The target is a GAF domain-containing protein from Marinospirillum.

Target sequence: MTTRGKKHLDEMMPQLGQICSQGFRRVAHYCRKQFQVPVAAIGMREGRHVRLYFSQDGQQRLLVDDALCGLPLVIPGEQIFIRDLELVPEEMQPHLALALGVRSYVGVPIFLRQQLVGSLNLADHQPRDFSSKEIARLKELAKWTGNLMELHL

Starting binder sequence: MKKEEVEKLVEKQIKEIKKEFKRYLPELDESNQLIVRKKPFKKGGKIFYKLVVYLVNKFKFSEEQKERIKKFFSEVIEINKKYKKEYEKLN

In silico complex, binder last:
Amino acid sequence: MTTRGKKHLDEMMPQLGQICSQGFRRVAHYCRKQFQVPVAAIGMREGRHVRLYFSQDGQQRLLVDDALCGLPLVIPGEQIFIRDLELVPEEMQPHLALALGVRSYVGVPIFLRQQLVGSLNLADHQPRDFSSKEIARLKELAKWTGNLMELHL
Amino acid sequence: MKKEEVEKLVEKQIKEIKKEFKRYLPELDESNQLIVRKKPFKKGGKIFYKLVVYLVNKFKFSEEQKERIKKFFSEVIEINKKYKKEYEKLN
Repeated sequence: MTTRGKKHLDEMMPQLGQICSQGFRRVAHYCRKQFQVPVAAIGMREGRHVRLYFSQDGQQRLLVDDALCGLPLVIPGEQIFIRDLELVPEEMQPHLALALGVRSYVGVPIFLRQQLVGSLNLADHQPRDFSSKEIARLKELAKWTGNLMELHL
Repeated sequence: MKKEEVEKLVEKQIKEIKKEFKRYLPELDESNQLIVRKKPFKKGGKIFYKLVVYLVNKFKFSEEQKERIKKFFSEVIEINKKYKKEYEKLN
């Protein structure tokens, strides 16, 4: 993707996220059922913030640097997996993670036309493992989410 | 507060955290398992930074590893306190 194409996509992202919001919530709902987790959400980058879409109605806008769902946006790699947050001092834990009682987290990047635009996130109230098959399935859903967004370009 | 001086302090602080990581958790892969992030906060109309640390782990930590992780985080907290004083000197 060219530098000019990246600028154009960035300008479209806030509206695109809102247009796709119900699709995001449906993906999050599907993830809750398929992975048997209490929390699933799609995060869409908005500058130094990330907007979370949970399986229920409603949205939350968080600072990328104070959000687990921001980690896939700023850390190189295919996934971010934290098996148990309890070992992390409370003063270092993101505010929403504490409020929701999050103990474990996995997040993967969402790409739109090869640009990193968001994350697909699962969280649980207890430590847990995600198998290689589960991680691969989560990545497929993240790709599907990017394809959903592309339909509205 | 001068941006370059703050960045140099942040680099020193990260290096100290990484040194403690290697001391307590030498079997873990720093580049893939240690996340250090700046978390901004406001105080008196100024923006300051805390460093927050997470460990990436696909596999269970042993009980012995968990004890070393607790000690590592205790050192991170002390390093953060030390550097908070250094950032305050730049004001």

All structures and binding effects here are computed rather than measured, so experiments could tell a different story.

## Round 1: V52N

When you put V52N into the binder, predicted affinity holds, and the starting design remains the current lead. Asparagine on the second strand rests against target Met92 as valine did, suggesting that this contact tolerates a small polar side chain. Binder Lys50 gains a hydrogen bond to the backbone of target Glu91, with no net benefit.

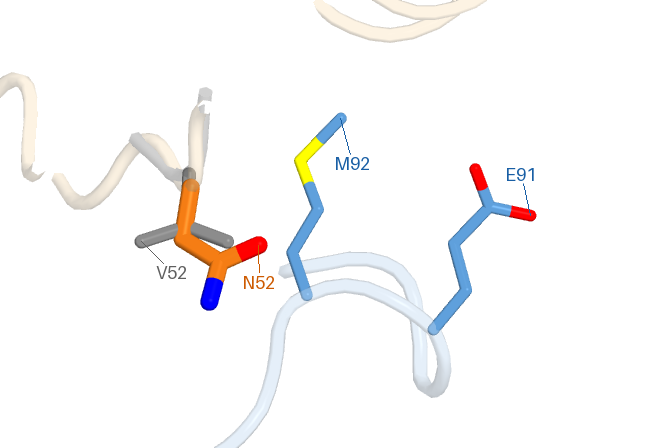
V52N beside target Glu91 and Met92, with the old side chain gray, the new one orange and target residues blue. Dashes in these pictures mark polar contacts in a single prediction; a bond that most other predictions lack is treated as absent in the text.

## Round 2: K58V

In the K58V variant, predicted recognition of the target improves, making it the current lead. The loop lysine lay against target Phe81, which valine only grazes. However, binder Val56 now meets target Ile80 and Ile82, and binder Asn57 adds a hydrogen bond to the target's Gln79 backbone. The gain may come from a better-seated loop.

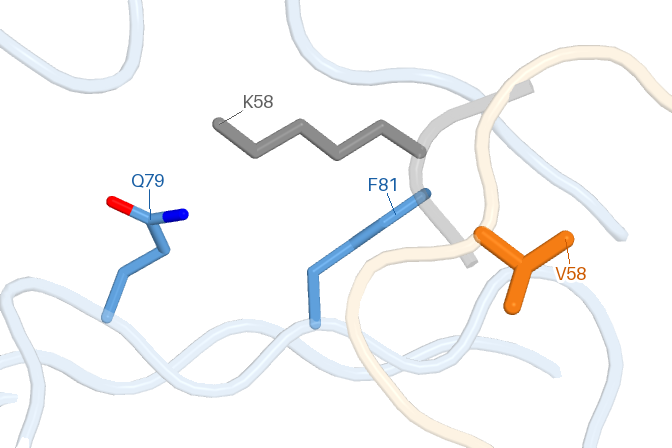
K58V with target Gln79 and Phe81.

## Round 3: F59N

Introduced into the current lead, F59N produces no net change in predicted binding and is not kept. This loop position gives up packing on target Phe81 and Ile135, leaving a faint contact with Arg83. New contacts from binder Ile35 and Lys60 may compensate.

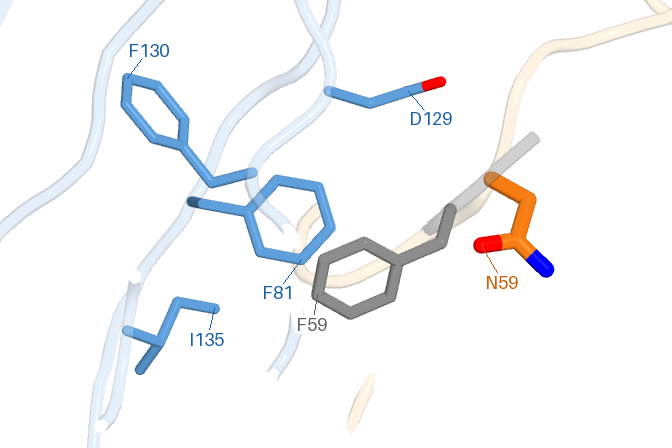
F59N with target Phe81, Asp129, Phe130 and Ile135.

## Round 4: K39F

With K39F in the binder, predicted affinity falls, and the edit is dropped. Lysine on the first strand formed a salt bridge with target Asp66. Phenylalanine spreads across target Leu63, Asp65 and Asp66, but an uncharged ring is probably a poor partner for this acidic patch.

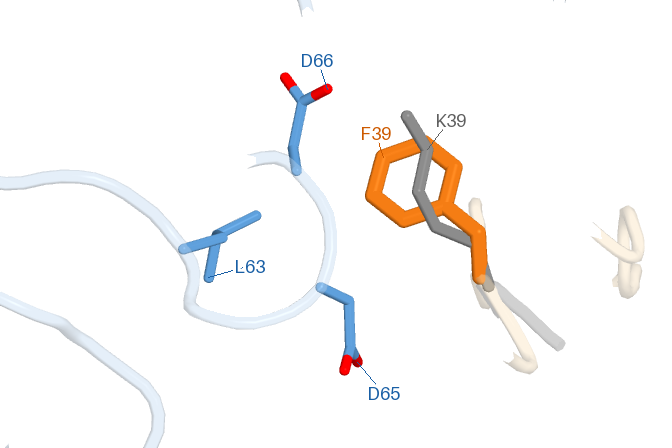
K39F with target Leu63, Asp65 and Asp66.

## Round 5: R37S+V52T+F59A+N80F

In the R37S+V52T+F59A+N80F variant, modelled recognition is far poorer than in the current lead, which stands. Serine loses the arginine's salt bridge to target Asp65 and its packing on Leu71, while threonine and alanine hardly reach the target. Binder Phe80 gains contact with target Met92, but binder Tyr54 loses its hydrogen bond to that residue's backbone. No single edit can be blamed.

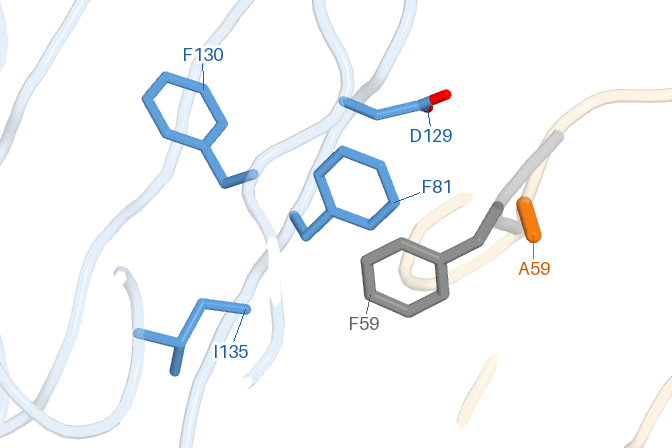
F59A with target Phe81, Asp129, Phe130 and Ile135.

## Round 6: V52A+Y54W+N57Q+V58F

Introduced into the current lead, V52A+Y54W+N57Q+V58F produces a large predicted loss in binding and is discarded. The variant has no reliable placement on the target. Binder Tyr54 had nestled among target Leu71, Ile82, Val88 and Pro94, and binder Asn57 had bonded to the target's backbone. Larger side chains may disturb both fits, though the causes cannot be separated.

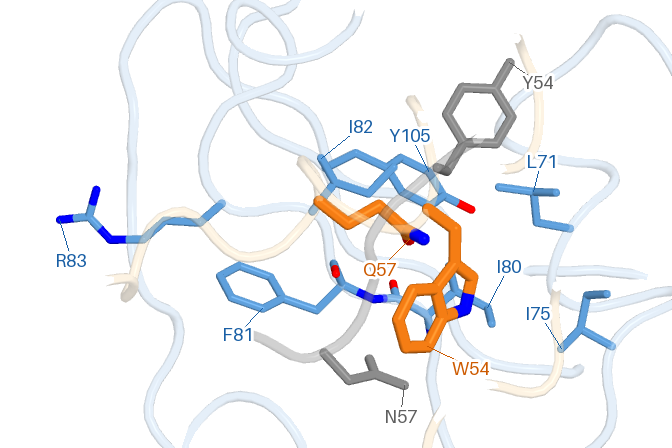
Y54W and N57Q, laid onto the earlier design's pose, near target Leu71, Ile80, Phe81 and Ile82.

## Round 7: Y54E+V56G+N57D+F73V

When you put Y54E+V56G+N57D+F73V into the binder, predicted affinity falls steeply, and the current lead stays. The binding position is again uncertain. Plausibly, glutamate is unwelcome in the tyrosine's hydrophobic site, while glycine and valine leave too little to pack against target Ile80, Ile82 and the Leu87 to Pro89 stretch. Aspartate also lacks asparagine's side-chain hydrogen bond donor.

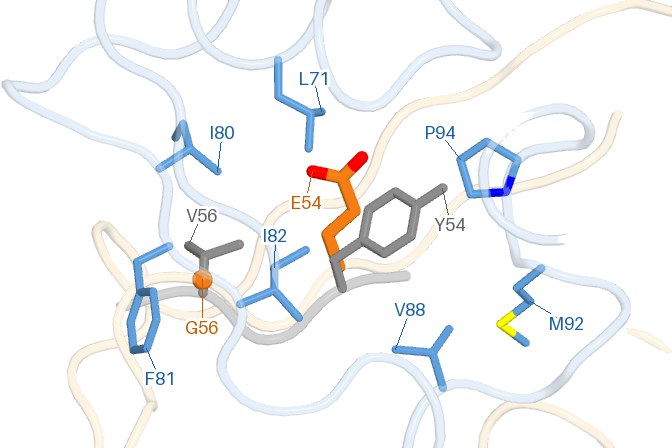
Y54E and V56G, laid onto the earlier design's pose, near target Leu71, Ile80, Ile82, Met92 and Pro94.

## Round 8: I35A

In the I35A variant, predicted recognition is poorer, so isoleucine stays. From the first strand it covered target Leu71 and Ile75, whereas alanine only brushes Ile75. Binder Arg37 and Tyr54 pick up other contacts, but these apparently cannot replace the lost hydrophobic bulk.

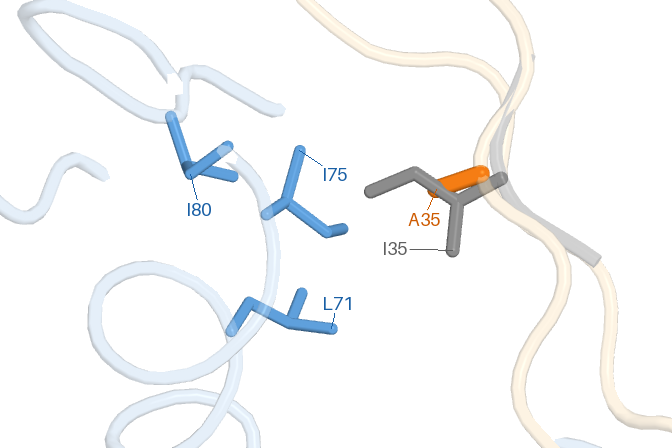
I35A with target Leu71, Ile75 and Ile80.

## Round 9: F59Q

Introduced into the current lead, F59Q leaves predicted binding about level and is not adopted. Glutamine keeps contact with target Phe81, trades Ile135 for Asp129, and the residue forms hydrogen bonds with target Arg83 and the Phe130 backbone. These polar contacts seem worth about as much as the ring's packing.

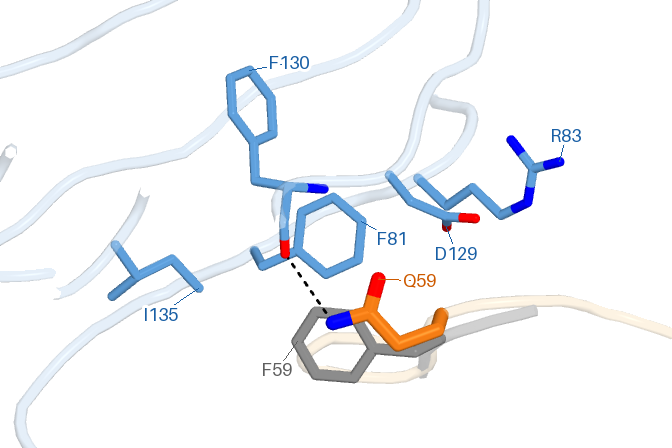
F59Q with target Phe81, Arg83, Asp129, Phe130 and Ile135.

## Round 10: F59Y

With F59Y in the binder, predicted affinity holds, and the current lead is unchanged. Tyrosine also stays on target Phe81 and touches Asp129 instead of Ile135. Asparagine, glutamine and tyrosine all roughly match phenylalanine here, suggesting a permissive position.

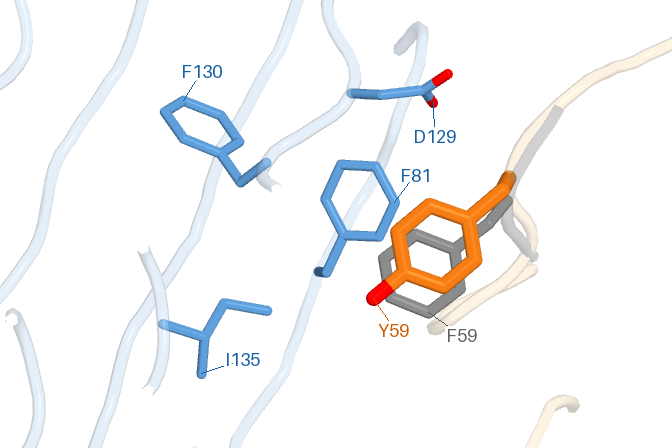
F59Y with target Phe81, Asp129, Phe130 and Ile135.

## Round 11: V56F+N57D+F61V+F73I

In the V56F+N57D+F61V+F73I variant, modelled recognition is much poorer, and the edits are set aside. No dependable pose emerges. Phenylalanine may crowd target Ile80 and Ile82, aspartate may disrupt bonding to the target's backbone, and the smaller residues at binder positions 61 and 73 may uncover target Leu87.

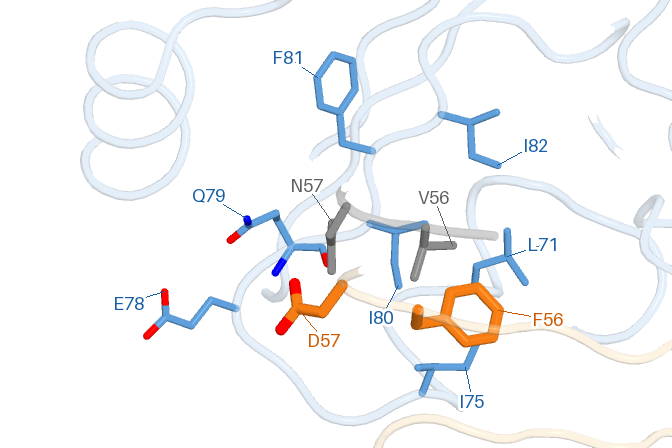
V56F and N57D near target Gln79, Ile80, Phe81 and Ile82.

## Round 12: F73Y

Introduced into the current lead, F73Y produces a predicted gain in binding and is carried forward. On the binder's second helix, tyrosine preserves the ring's contacts with target Leu87, Val88 and Pro89 and also reaches Met92. No new hydrogen bond appears, so fuller coverage of this hydrophobic surface is the likelier explanation.

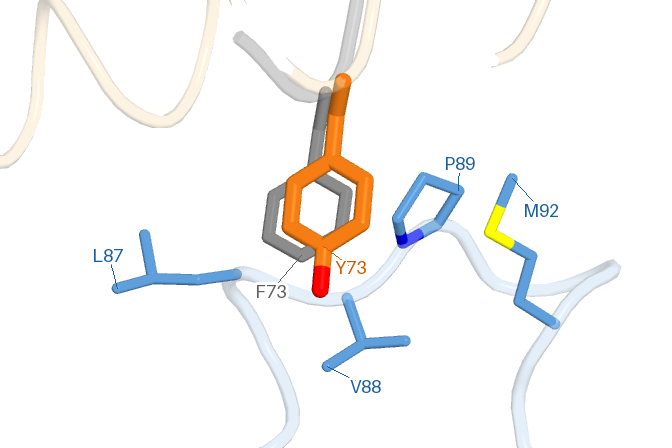
F73Y with target Leu87, Val88, Pro89 and Met92.

## Round 13: K39R+K50Q+V52N+K60E

When you put K39R+K50Q+V52N+K60E into the binder, predicted affinity rises, and this variant becomes the current lead. Binder Gln50 bonds to the backbone of target Glu91, and binder Asn52 stays on target Met92. Binder Glu60 settles against target Arg83, plausibly a better charge match than lysine.

Binder Arg39 touches target Asp66 without the former salt bridge, and binder Arg37 exchanges its salt bridge with target Asp65 for a hydrogen bond to that residue's backbone. V52N was neutral alone, and the credit belongs to the set.

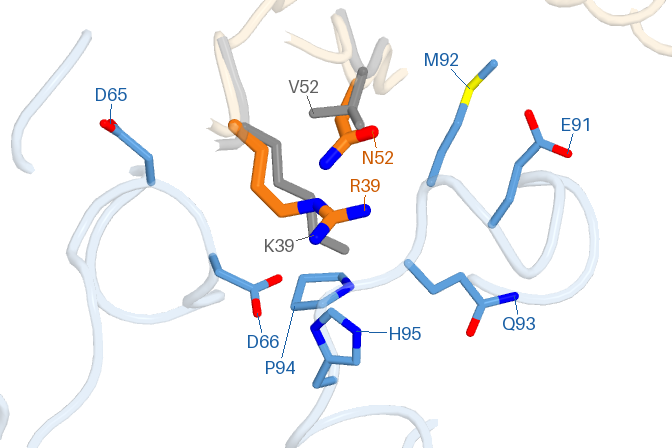
K39R and V52N with target Asp65, Asp66, Glu91 and Met92.

## Round 14: L55P

In the L55P variant, predicted recognition matches the current lead, and leucine is retained. Both side chains only skim target Ile82 from the second strand. Proline often disrupts strands, but appears to be accommodated here.

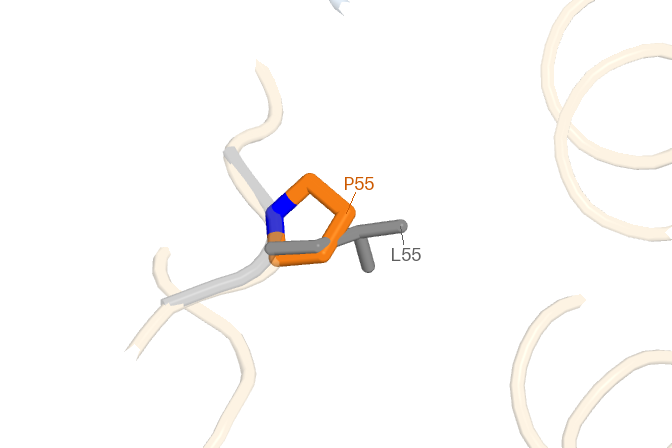
L55P, with no target residue close enough to be drawn.

## Round 15: N57F

Introduced into the current lead, N57F produces a large predicted loss in binding and is rejected. Phenylalanine lies against target Gln79, Ile80 and Phe81 and keeps the main-chain pairing with Phe81, but forfeits asparagine's other hydrogen bonds to the Gln79 and Phe81 backbone. Binder Ile35 and Tyr54 also lose target Leu71, and binder Val56 loses target Ile80. The small amide probably holds the loop in a position that supports the surrounding packing.

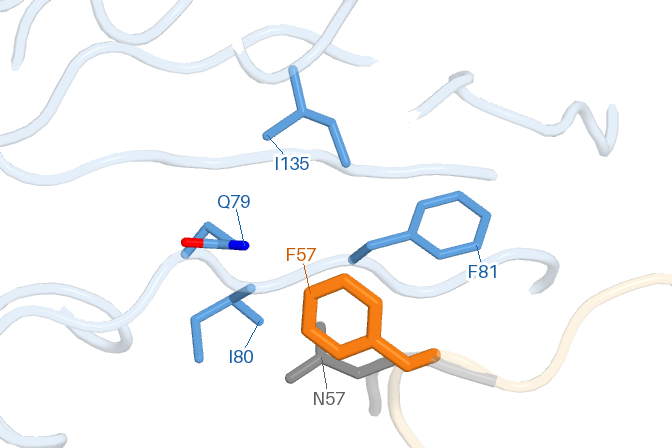
N57F with target Gln79, Ile80, Phe81 and Ile135.

## Round 16: K66L

With K66L in the binder, predicted affinity holds, so the edit is not kept. Leucine on the second helix packs against target Leu87, which lysine scarcely reached, and binder Arg39 forms a salt bridge with target Asp66. The contacts do not explain the lack of gain.

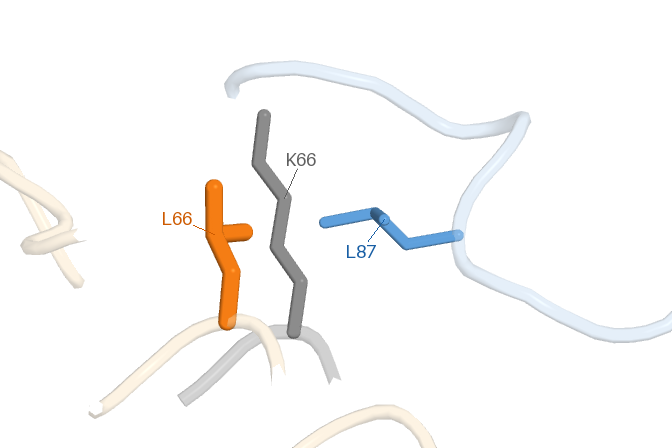
K66L with target Leu87.

## Round 17: K38H+R39I+L51E+Y73R

In the K38H+R39I+L51E+Y73R variant, modelled recognition is far poorer, and the current lead stands. Binder positions 38 and 51 had little contact to lose, but isoleucine lets go of target Asp66. Binder Arg73 leaves target Val88, Pro89 and Met92 for Leu87 and the Glu86 backbone. Binder Tyr54 also loses target Pro94 and its hydrogen bond to Met92. Weakening both the acidic and hydrophobic contacts may account for the drop.

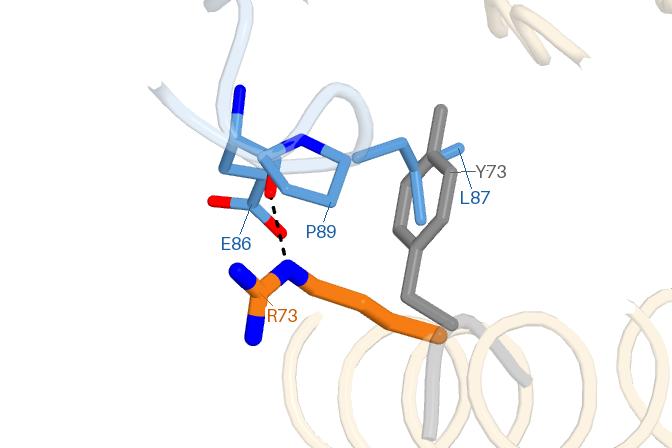
Y73R near target Glu86, Leu87 and Pro89, with the old binder laid onto the new pose.

## Round 18: R37K+Q50E+F59L+E60N

Introduced into the current lead, R37K+Q50E+F59L+E60N produces a large predicted loss in binding and is discarded. Lysine keeps most of arginine's contacts but misses the backbone of target Asp65. Binder Glu50 loses the hydrogen bond to target Glu91 and may be repelled by its charge. Leucine preserves the contacts of binder Phe59, while binder Asn60 largely withdraws from target Arg83. Several polar losses may add up, but none is isolated.

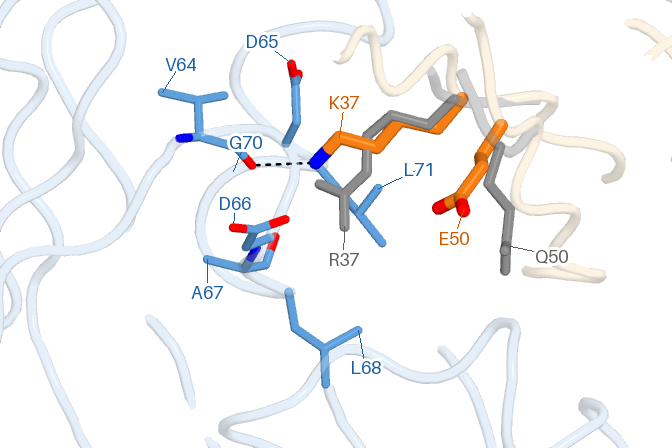
R37K and Q50E, with target Val64, Asp65, Ala67 and Leu71 among the residues drawn.

## What the target wants

The best design comes from round 13 and carries K39R+K50Q+V52N+K58V+K60E+F73Y. It is predicted to bind far better than the starting binder, with a confidently modelled interface.

Final binder sequence: MKKEEVEKLVEKQIKEIKKEFKRYLPELDESNQLIVRKRPFKKGGKIFYQLNVYLVNVFEFSEEQKERIKKFYSEVIEINKKYKKEYEKLN

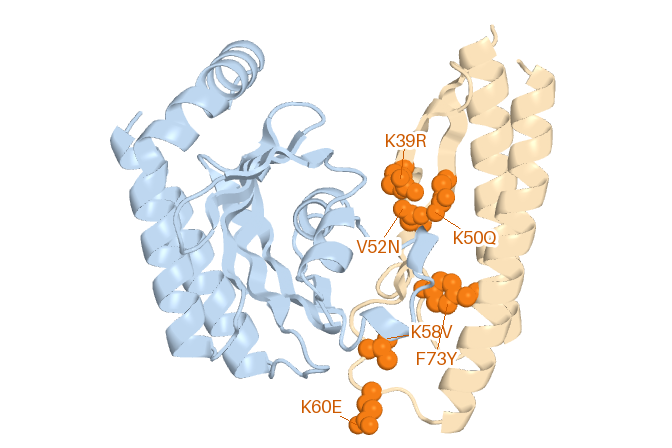
The final complex, with the target pale blue, the binder pale orange and the side chains that differ from the start as orange spheres.

The predictions favor hydrophobic cover across the middle of the site: binder Ile35 on target Leu71 and Ile75, binder Tyr54 among target Leu71, Val88 and Pro94, and binder Val56 on target Ile80 and Ile82. Binder Phe61, Tyr73, Val76 and Ile77 extend it over target Leu87, Val88, Pro89 and Met92. Single edits support bulk at position 35, tyrosine over phenylalanine at 73 and valine over lysine at 58. The case for Tyr54, Val56 and Phe61 rests on contacts and combined edits.

They also favor polar side chains that engage the target's backbone, most clearly binder Asn57 at target Gln79 and Phe81. Less directly, they support binder Arg37 along target Val64, Asp65 and Ala67, binder Gln50 at target Glu91, a positive residue at binder position 39 facing target Asp66, and binder Glu60 beside target Arg83. Binder positions 52, 55, 59 and 66 tolerate the single substitutions tried.

The predictions argue against shrinking binder Ile35, replacing the polar residues at binder positions 39 or 57 with a hydrophobic ring, and changing several central contacts at once.